# Refining a nanobody against a cofactor biosynthesis domain

The nanobody in this study covered a largely hydrophobic patch of its target, made of beta strands, neighbouring loops and a methionine-rich C-terminal tail. The target was a dinitrogenase iron-molybdenum cofactor biosynthesis domain-containing protein from Ignavibacteriota.

Target sequence: MKIAICSLSECKYSIIANSISETKYILIYDFIENKVIEKITNNFLNSPSSEIFCAQLLISKGISAVVCQNFEDNAKKLFDAANIQVIEDIQNMMV

Starting nanobody: QVQLQESGGGLVQAGGSLRLSCAASGNISSMLTIGWYRQAPGKEREFVAAILLGFFIEYADSVKGRFTISRDNAKNTVYLQMNSLKPEDTAVYYCASHKGRYWGQGTQVTVSS

Backbone model:
């Protein structure tokens, strides 16, 4: 099971990016093996099309979930249509 | 569908240790975040600790440095190692999925002085 993580660094213990458009890296994490298996550099950093383009790229990677602090509504709709779970608001996991 | 089953509760003396387990089954994507909560008699349920994936971790201030949450992804099991236990840690401990959507039945922890 592969999870995409929006990160400001190349390490899985990194700071989670505020949004896909602001993320330096997207880390593809293997849940069972507990390791990063791919590191994607965001070549569209701060571009108006960055979030949608990255969302479509991630859908092609066969991921089950995506992690970021925030997502735009259009990106959430794309992930939902692809049966990809959106995980946001990481710094507040309390109920 | 998600099922959560706690185990490892019991009676322990102050200063002692316990390890709680939360075995999770069902849709794994719904269980990427698992947390521990506790409820003492006559009190509201309070957050203890949570873990996302196996390494994004949050603790309540009252347990930092004493409790450690960890996860075995292959066994789909989350652990709460509780050290330096105090009588005020006495409660029913629940594991729960993301934002409390699914709950276990609870396990009693009693810390005697």
């Amino acid at each position: 099971m592969k999870i995409a993580i929006c990160s400001l660094s190349e390490c899985k213990y990194s700071i989670i990016a505020n949004s896909i458009s602001e993320t330096k890296y997207i880390l593809i994490y293997d849940f069972i093996e507990n390791k990063v298996i791919e590191k994607i550099t965001n070549n569209f950093l701060n571009s108006p099309s960055s979030e949608i383009f990255c969302a479509q790229l991630l859908i092609s990677k066969g991921i089950s979930a995506v992690v970021c602090q925030n997502f735009e509504d259009n990106a959430k709709k794309l992930f939902d249509a692809a049966n990809i779970q959106v995980i946001e608001d990481i710094q507040n996991m309390m109920v | 569908q998600v099922q959560l089953q706690e185990s490892g509760g019991g009676l322990v003396q102050a200063g002692g240790s316990l390890r709680l387990s939360c075995a999770a089954s069902g849709n794994i994507s719904s269980m990427l975040t698992i947390g521990w909560y506790r409820q003492a008699p006559g009190k509201e349920r309070e957050f203890v600790a949570a873990i996302l994936l196996g390494f994004f971790i949050e603790y309540a201030d009252s347990v930092k440095g004493r409790f450690t949450i960890s996860r075995d992804n292959a066994k789909n099991t989350v652990y709460l190692q509780m050290n330096s236990l105090k009588p005020e840690d006495t409660a029913v401990y629940y594991c729960a999925s993301h934002k409390g959507r699914y709950w276990g039945q609870g396990t009693q922890v009693t810390v005697s002085s």

Residues are numbered sequentially along each chain, not by an antibody scheme. At the start, the binder's CDR1 loop met target Met1, Phe31, Gln85 and Ile87, while CDR2 covered a patch around target Ile3, Ile5 and Tyr29. Binder framework residues Tyr37 and Phe47 lay against the tail.

All structures and outcomes here were computed, not measured. Each design was made from the running best, initially the starting nanobody, and compared with it.

## Design 1

Binder glycine 100, in CDR3, was mutated to arginine. The glycine had only grazed target Val95. When introduced into this binder, the mutation had little effect on predicted binding.

Arg100 hydrogen-bonded to target Asn92 and rested on Val95. The cost of ordering and desolvating a long, charged side chain may have cancelled these gains. The starting nanobody remained the running best.

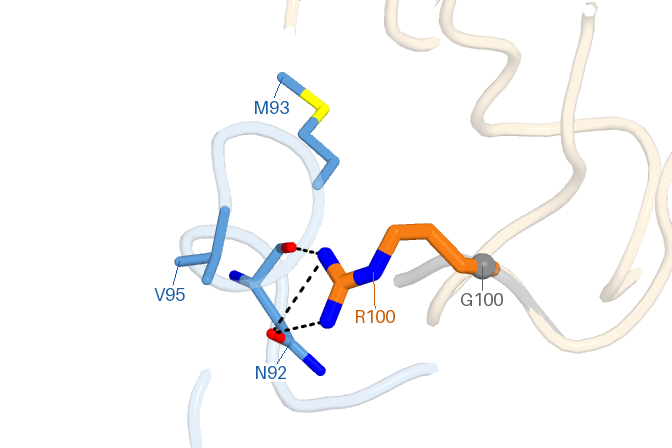
Glycine 100 (gray) to arginine (orange), with the old binder laid onto the new pose and target Asn92, Met93 and Val95 in blue. In every panel, a dashed line is a polar contact in that particular model; the text counts only contacts that most of the models share.

## Design 2

This design changed binder isoleucine 28 to tyrosine in CDR1 and leucine 53 to tyrosine in CDR2. Ile28 had touched target Met1, and Leu53 had nestled among target Ile3, Ile5, Tyr29 and Phe31. With these mutations, the binder was predicted to grip far worse.

No reliable binding pose emerged, and both were dropped. Tyrosine may have been too large and polar for the site around Leu53, although neither mutation was tested alone.

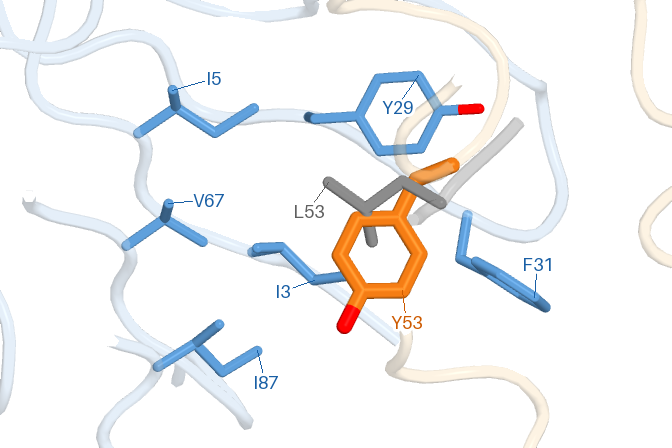
Leucine 53 to tyrosine, with target Ile3, Ile5, Tyr29 and Phe31.

## Design 3

The binder's mutations were serine 29 to leucine in CDR1 and glutamate 58 to arginine in CDR2. The Ser29 backbone had hydrogen-bonded to target Gln85, while Glu58 had only brushed target Gln91 and Met93. The predicted binding outlook was strongly positive, and this became the running best.

Leu29 kept the backbone bond and added contact with target Met1 and Ser64. Arg58 lay along target Asn92 and Met93, hydrogen-bonding to the Met93 backbone. Together, these gains apparently outweighed a lost salt bridge between binder Lys99 and target Asp89.

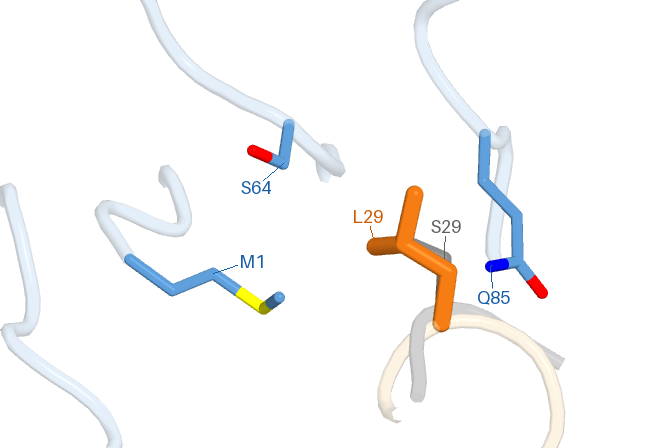
Serine 29 to leucine, with target Met1, Ser64 and Gln85.

## Design 4

Binder arginine 58, which had lain against target Asn92 and bonded to the Met93 backbone, was mutated to methionine. Provided methionine was present, the binder's hold was expected to loosen.

Met58 touched target Gln91 and Met93, but its side chain could not donate a hydrogen bond. This suggested that arginine offered the tail more than bulk, and Arg58 stayed.

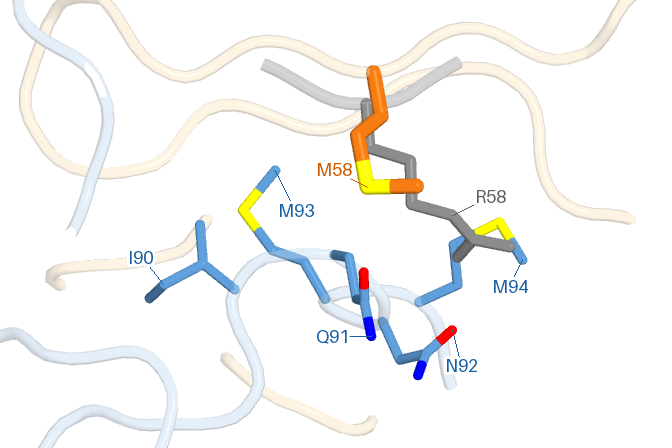
Arginine 58 to methionine, with target Gln91, Asn92 and Met93.

## Design 5

This design changed binder phenylalanine 55 to isoleucine, serine 97 to asparagine and glycine 100 to leucine. Phe55, in CDR2, had contacted target Ile5, Lys12, Tyr13 and Tyr29, while the two CDR3 residues had skimmed target Val95. Following these mutations, the modelled complex was far less stable.

Ile55 reached only target Tyr13 and Tyr29, and neither new CDR3 residue found a lasting partner. The pose shifted, and binder Leu29 lost its bond to target Gln85. Removing the broad aromatic ring plausibly contributed, but its share was not isolated. None was kept.

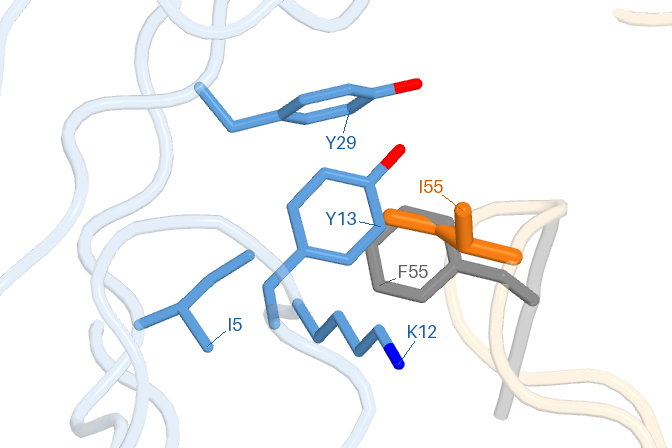
Phenylalanine 55 to isoleucine, with target Ile5, Lys12, Tyr13 and Tyr29.

## Design 6

Binder leucine 53 was mutated to isoleucine and phenylalanine 55 to tryptophan. Both had touched target Ile5 and Tyr29, with Leu53 also reaching Ile3 and Phe31, and Phe55 reaching Lys12 and Tyr13. The variant was computed to bind more loosely than the running best and was set aside.

Trp55 gained target Leu27, Val36 and a hydrogen bond to the Lys12 backbone, but left Tyr13. Ile53 lost target Ile3 and Tyr29. Isoleucine branches closer to the backbone than leucine and may have fitted less well, or the larger ring may have disturbed the loop.

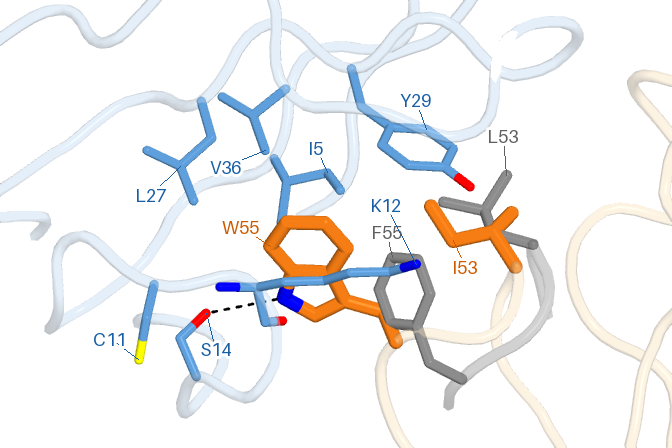
Phenylalanine 55 to tryptophan and leucine 53 to isoleucine, with target Ile5, Lys12, Leu27, Tyr29 and Val36.

## Design 7

Binder leucine 52, a CDR2 residue resting on target Ile87 and Met93, was mutated to valine. Once introduced, valine was predicted to impair binding.

Val52 kept only target Met93. Elsewhere, binder Leu29 lost its bond to target Gln85, and binder Tyr37 parted from target Val95. Valine was probably too short to bridge strand and tail, and leucine was retained.

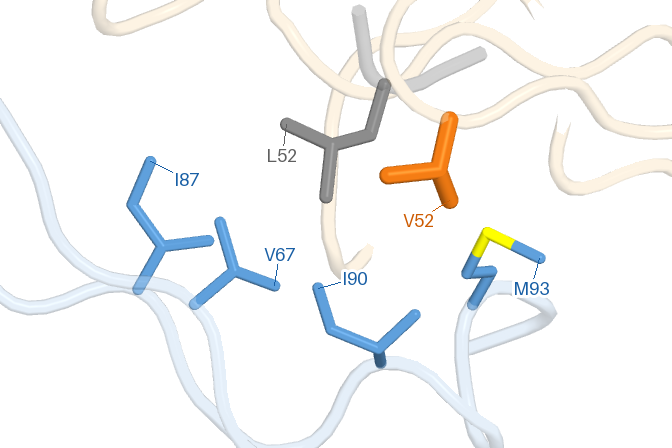
Leucine 52 to valine, with target Val67, Ile87, Ile90 and Met93.

## Design 8

Binder leucine 29 was mutated to phenylalanine and arginine 58 to histidine. Leu29 had engaged target Met1, Ser64 and Gln85, and Arg58 had held target Asn92 and Met93. With this pair, the binder's modelled grip was weaker.

Phe29 lay against target Ala65 and Gln85 without the backbone bond, and His58 had no consistent contact. Either the displaced packing or histidine's shorter reach could have been responsible. Neither was carried forward.

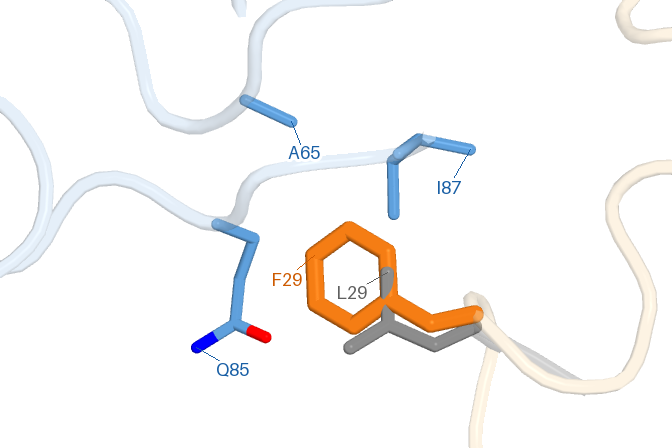
Leucine 29 to phenylalanine, with the old binder laid onto the new pose, beside target Ala65, Gln85 and Ile87.

## Design 9

This design changed binder isoleucine 28 to phenylalanine and leucine 29 to isoleucine. Ile28 had touched target Met1 and Phe31, and Leu29 had met target Met1, Ser64 and Gln85. The computed outlook for binding was negative.

Phe28 kept the same partners, but Ile29 lost target Met1 and the bond to Gln85. A new backbone bond between binder Gly100 and target Val95 apparently did not compensate, and the running best stood.

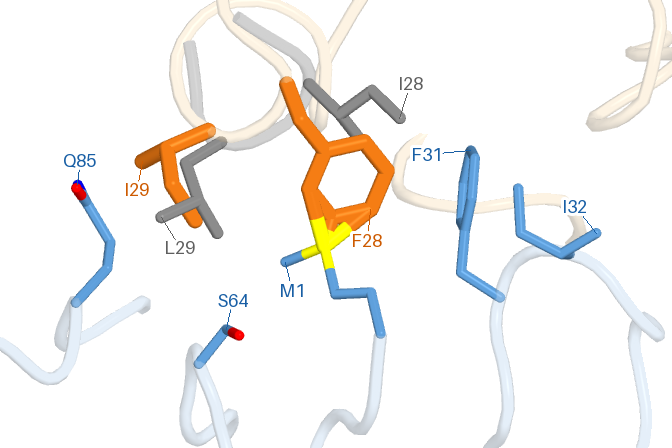
Leucine 29 to isoleucine and isoleucine 28 to phenylalanine, with target Met1, Phe31, Ser64 and Gln85.

## Design 10

Binder alanine 96, at the base of CDR3, was mutated to proline. It had made only glancing contact with target Val95. With proline present, the binder's hold was expected to loosen greatly.

Pro96 had no persistent partner, and the modest contact changes elsewhere did not explain so large an effect. Proline lacks a backbone amide hydrogen and may have strained the strand leading into CDR3. Alanine stayed.

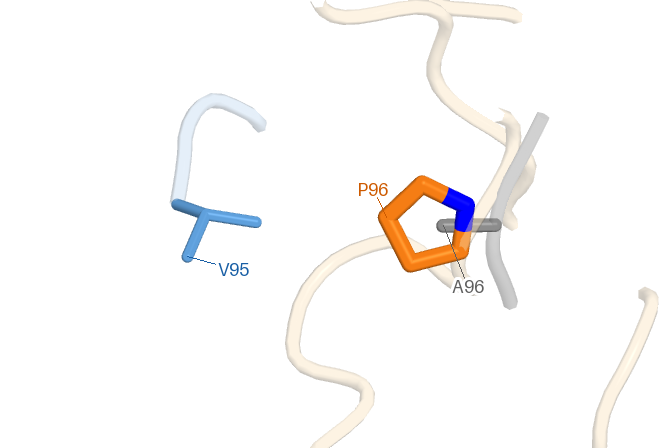
Alanine 96 to proline, with target Val95.

## Design 11

Binder glycine 54, between Leu53 and Phe55 in CDR2, was mutated to alanine. It had made no regular contact with the target. Following this mutation, the complex was predicted to be more stable, and the design became the running best.

Ala54 only brushed target Tyr29 and Asn34, so contacts explained little. Being less flexible than glycine, alanine may have steadied the loop that presented its two hydrophobic neighbours.

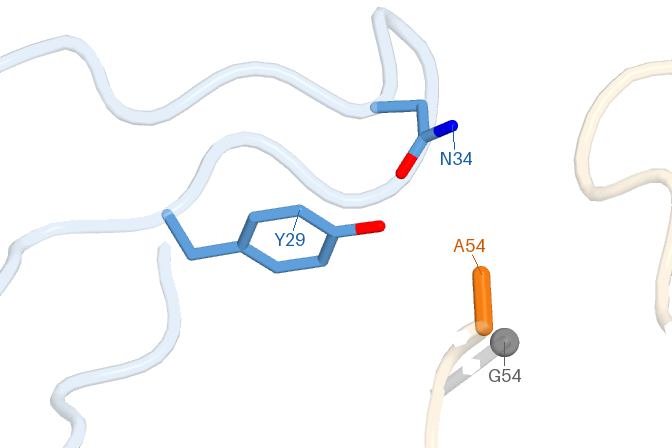
Glycine 54 to alanine, with target Tyr29 and Asn34.

## Design 12

The binder's mutations were threonine 33 to histidine, phenylalanine 56 to tyrosine and serine 97 to threonine, one in each CDR. Thr33 had touched target Met93 and Val95, Phe56 had covered target Ile5, Tyr13, Ile16 and Ile90, and Ser97 had grazed Val95. The variant was modelled as binding far more loosely than the running best.

Tyr56 hydrogen-bonded to the target Lys12 backbone but kept only Ile16 of its former partners. His33 retained target Met93, and Thr97 had no stable contact. Added polarity may have suited this hydrophobic surface poorly. All three were discarded.

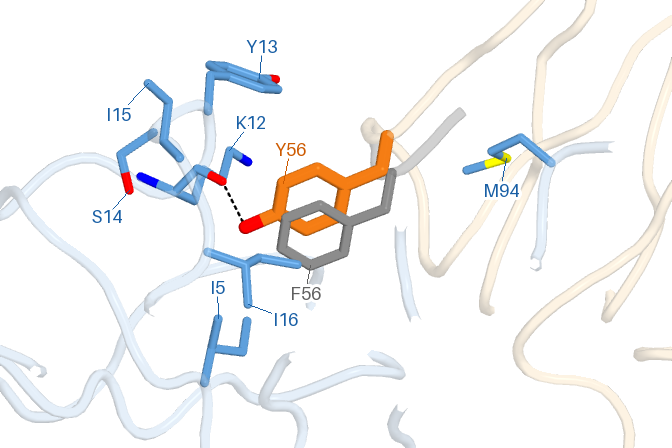
Phenylalanine 56 to tyrosine, with target Ile5, Lys12, Tyr13 and Ile16.

## Design 13

This design changed binder glycine 35 to serine, leucine 53 to asparagine and alanine 96 to serine. Leu53 had sat among target Ile3, Ile5, Tyr29 and Phe31, while the other two had scarcely reached target Val95. When introduced together, the mutations were predicted to impair binding severely.

The binder could not be placed with confidence, and none was kept. A polar amide in the hydrophobic site of Leu53 was a plausible cause, though the serines could also have contributed.

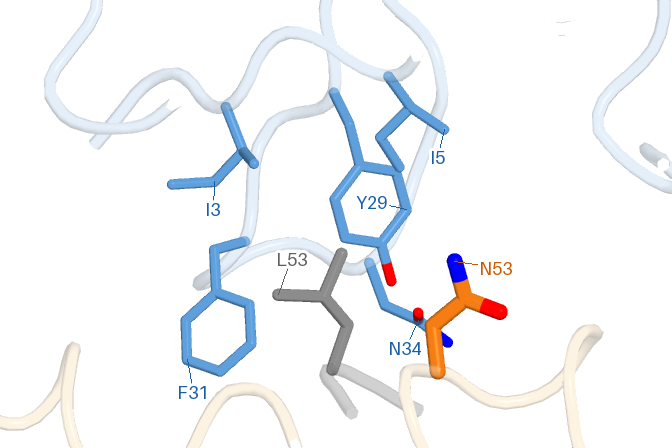
Leucine 53 to asparagine, with target Ile3, Ile5, Tyr29 and Phe31.

## Design 14

Binder threonine 33 was mutated to isoleucine, isoleucine 34 to leucine and phenylalanine 56 to isoleucine. Thr33 had contacted target Met93 and Val95, Ile34 had skimmed Val95, and Phe56 had spanned target Ile5, Tyr13, Ile16 and Ile90. With these mutations, the binder was predicted to grip better, and all three entered the running best.

Ile33 joined target Ile87 to Met93 and Met94, while Leu34 just reached Met94. Ile56 kept only target Ile16. Replacing threonine's hydroxyl with hydrocarbon may have offset the reduced contact at position 56, but no mutation could be credited alone.

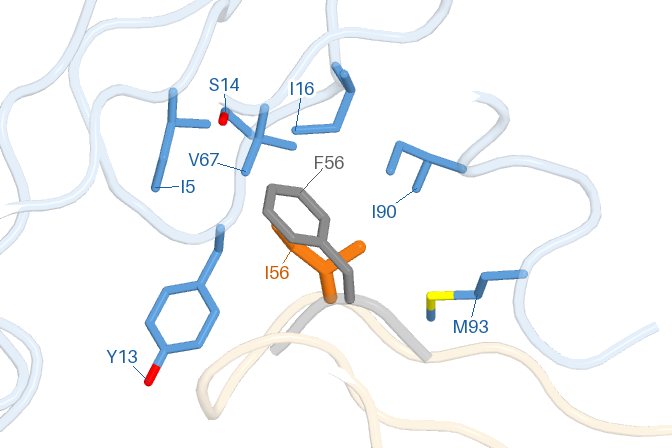
Phenylalanine 56 to isoleucine, with target Ile5, Tyr13, Ile16 and Ile90.

## Design 15

Binder serine 30, a CDR1 residue with no lasting target contact, was mutated to aspartate. The predicted binding outlook was neutral.

Asp30 also stayed clear of the target, probably leaving its charge in water. Binder Arg58 lost its bond to the target Met93 backbone without evident cost. The running best kept serine.

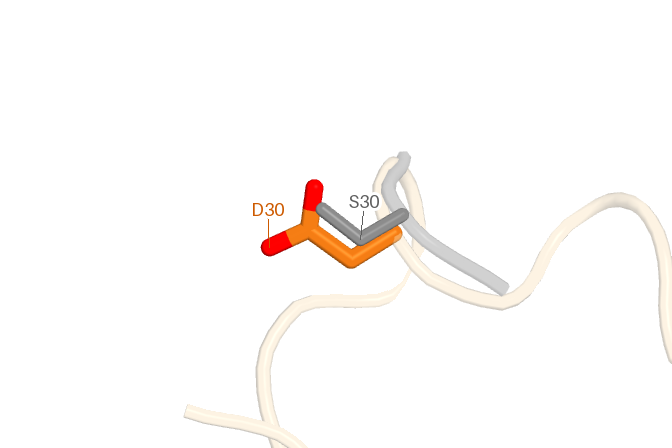
Serine 30 to aspartate, with no target residue close enough to be drawn.

## Design 16

In CDR2, binder alanine 50 was mutated to glutamate and isoleucine 57 to phenylalanine. Ala50 had sat against target Met93 and Met94, and Ile57 had lightly touched Met93. Provided both were present, the hold was expected to loosen.

Phe57 made a backbone bond with target Met94 and contacted Val95. However, Glu50 hardly reached Met93, and binder Ile33 and Phe47 each lost a methionine contact. A charge in this nonpolar cradle may have displaced the tail. The pair was rejected.

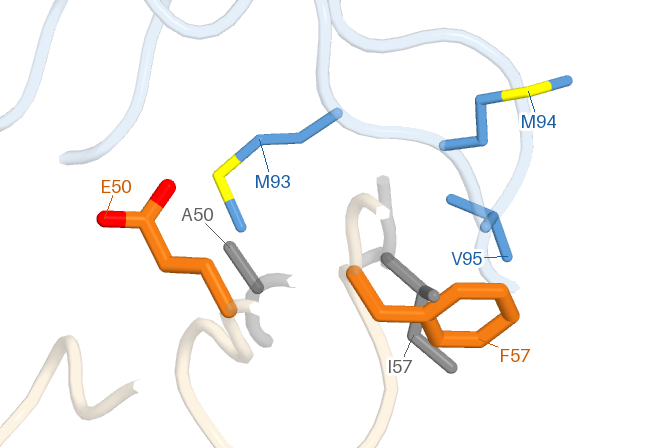
Isoleucine 57 to phenylalanine and alanine 50 to glutamate, with target Met93, Met94 and Val95.

## Design 17

Binder glycine 35, at the end of CDR1 and just within reach of target Met94, was mutated to serine, this time alone. Following the mutation, the computed complex was less stable, so glycine stayed.

Ser35 found no steady partner, and binder Arg58 lost its bond to target Met93. That loss had been tolerated in design 15, so the contacts left this result unexplained. The position may have had little room for a side chain.

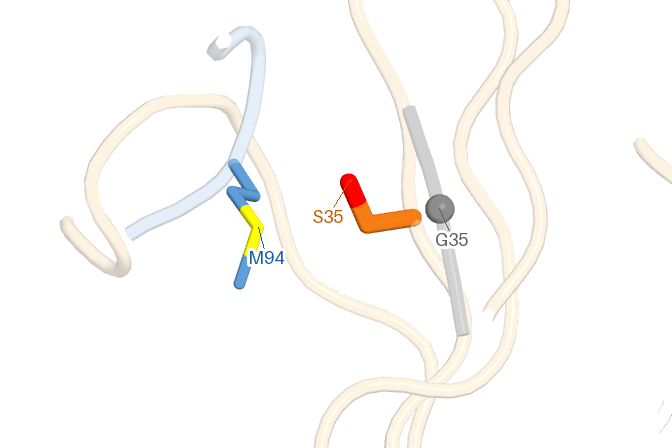
Glycine 35 to serine, with target Met94.

## Design 18

This design changed binder leucine 29 to threonine, alanine 50 to serine and arginine 58 to phenylalanine. Leu29 had met target Met1, Ser64 and Gln85, Ala50 had touched target Met93 and Met94, and Arg58 had bonded to the target backbone at Gln91 and Met93. Predicted binding was looser than for the running best, which stayed unchanged.

Thr29 kept its neighbours but lost the backbone bond, and Ser50 only grazed target Met93. Phe58 rested on target Gln91 and Met93 without hydrogen bonds. The cost was probably shared among these losses.

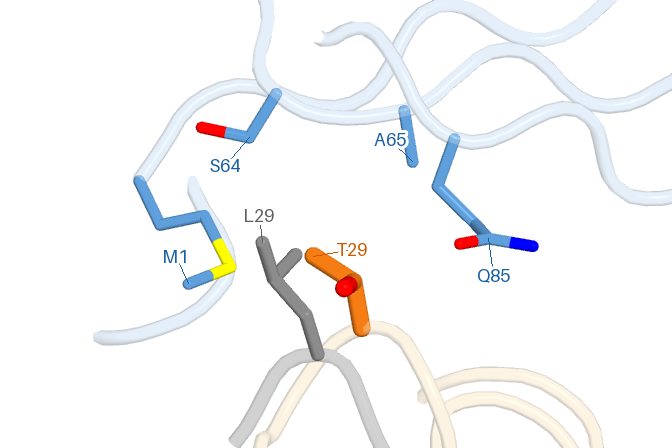
Leucine 29 to threonine, with target Met1, Ser64 and Gln85.

## Design 19

Binder lysine 99, in CDR3, was mutated to phenylalanine. The lysine had made only faint contact with target Met94. When introduced, the mutation weakened predicted binding and was not kept.

Phe99 reached target Met93, but binder Ala50 lost that residue, and binder Phe47 and Leu52 lost target Met94 and Val67, respectively. The ring may have drawn the tail out of a better arrangement.

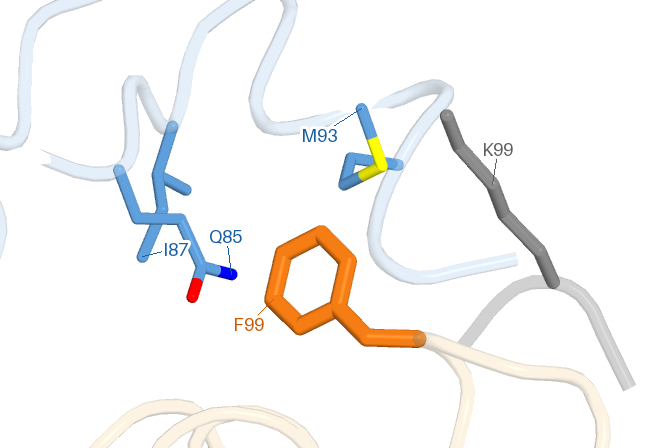
Lysine 99 to phenylalanine, with the old binder laid onto the new pose, beside target Gln85, Ile87 and Met93.

## The resulting nanobody

Design 14 was the overall best, with a confidently modelled interface and far better predicted binding than the start. It carried serine 29 to leucine, threonine 33 to isoleucine, isoleucine 34 to leucine, glycine 54 to alanine, phenylalanine 56 to isoleucine and glutamate 58 to arginine.

Final sequence: QVQLQESGGGLVQAGGSLRLSCAASGNILSMLILGWYRQAPGKEREFVAAILLAFIIRYADSVKGRFTISRDNAKNTVYLQMNSLKPEDTAVYYCASHKGRYWGQGTQVTVSS

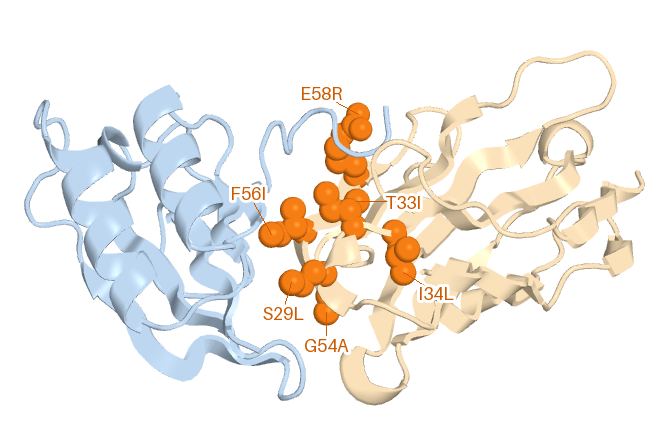
The whole final complex, with the target pale blue, the binder pale orange and the side chains that differ from the start as orange spheres.

## What this target wants from a binder

Over the target's strands and nearby loops, the predictions favored closely fitted hydrophobic side chains. Binder Leu53 occupied the patch formed by target Ile3, Ile5, Tyr29 and Phe31, with alanine at 54 and phenylalanine at 55 beside it. Binder Leu29 covered target Met1 while keeping a backbone bond to Gln85. Binder Leu32, Arg71 and Asn73 surrounded target Phe31 but were never varied.

At the target's tail, the predictions favored a nonpolar cradle for Met93 and Met94, built from binder Ile33, Tyr37, Phe47, a small Ala50 and a Leu52 long enough to reach the strands too. Position 58 did best with arginine, which could both lie along the tail and donate hydrogen bonds to its backbone.

Single mutations argued against shortening binder Leu52 and against serine at 35, methionine at 58, proline at 96 or phenylalanine at 99. Combined mutations suggested, less firmly, avoiding polar residues at 50 and 53 and aromatic or beta-branched ones at 29. New contacts often failed to improve predicted binding, particularly when they came at the expense of existing packing.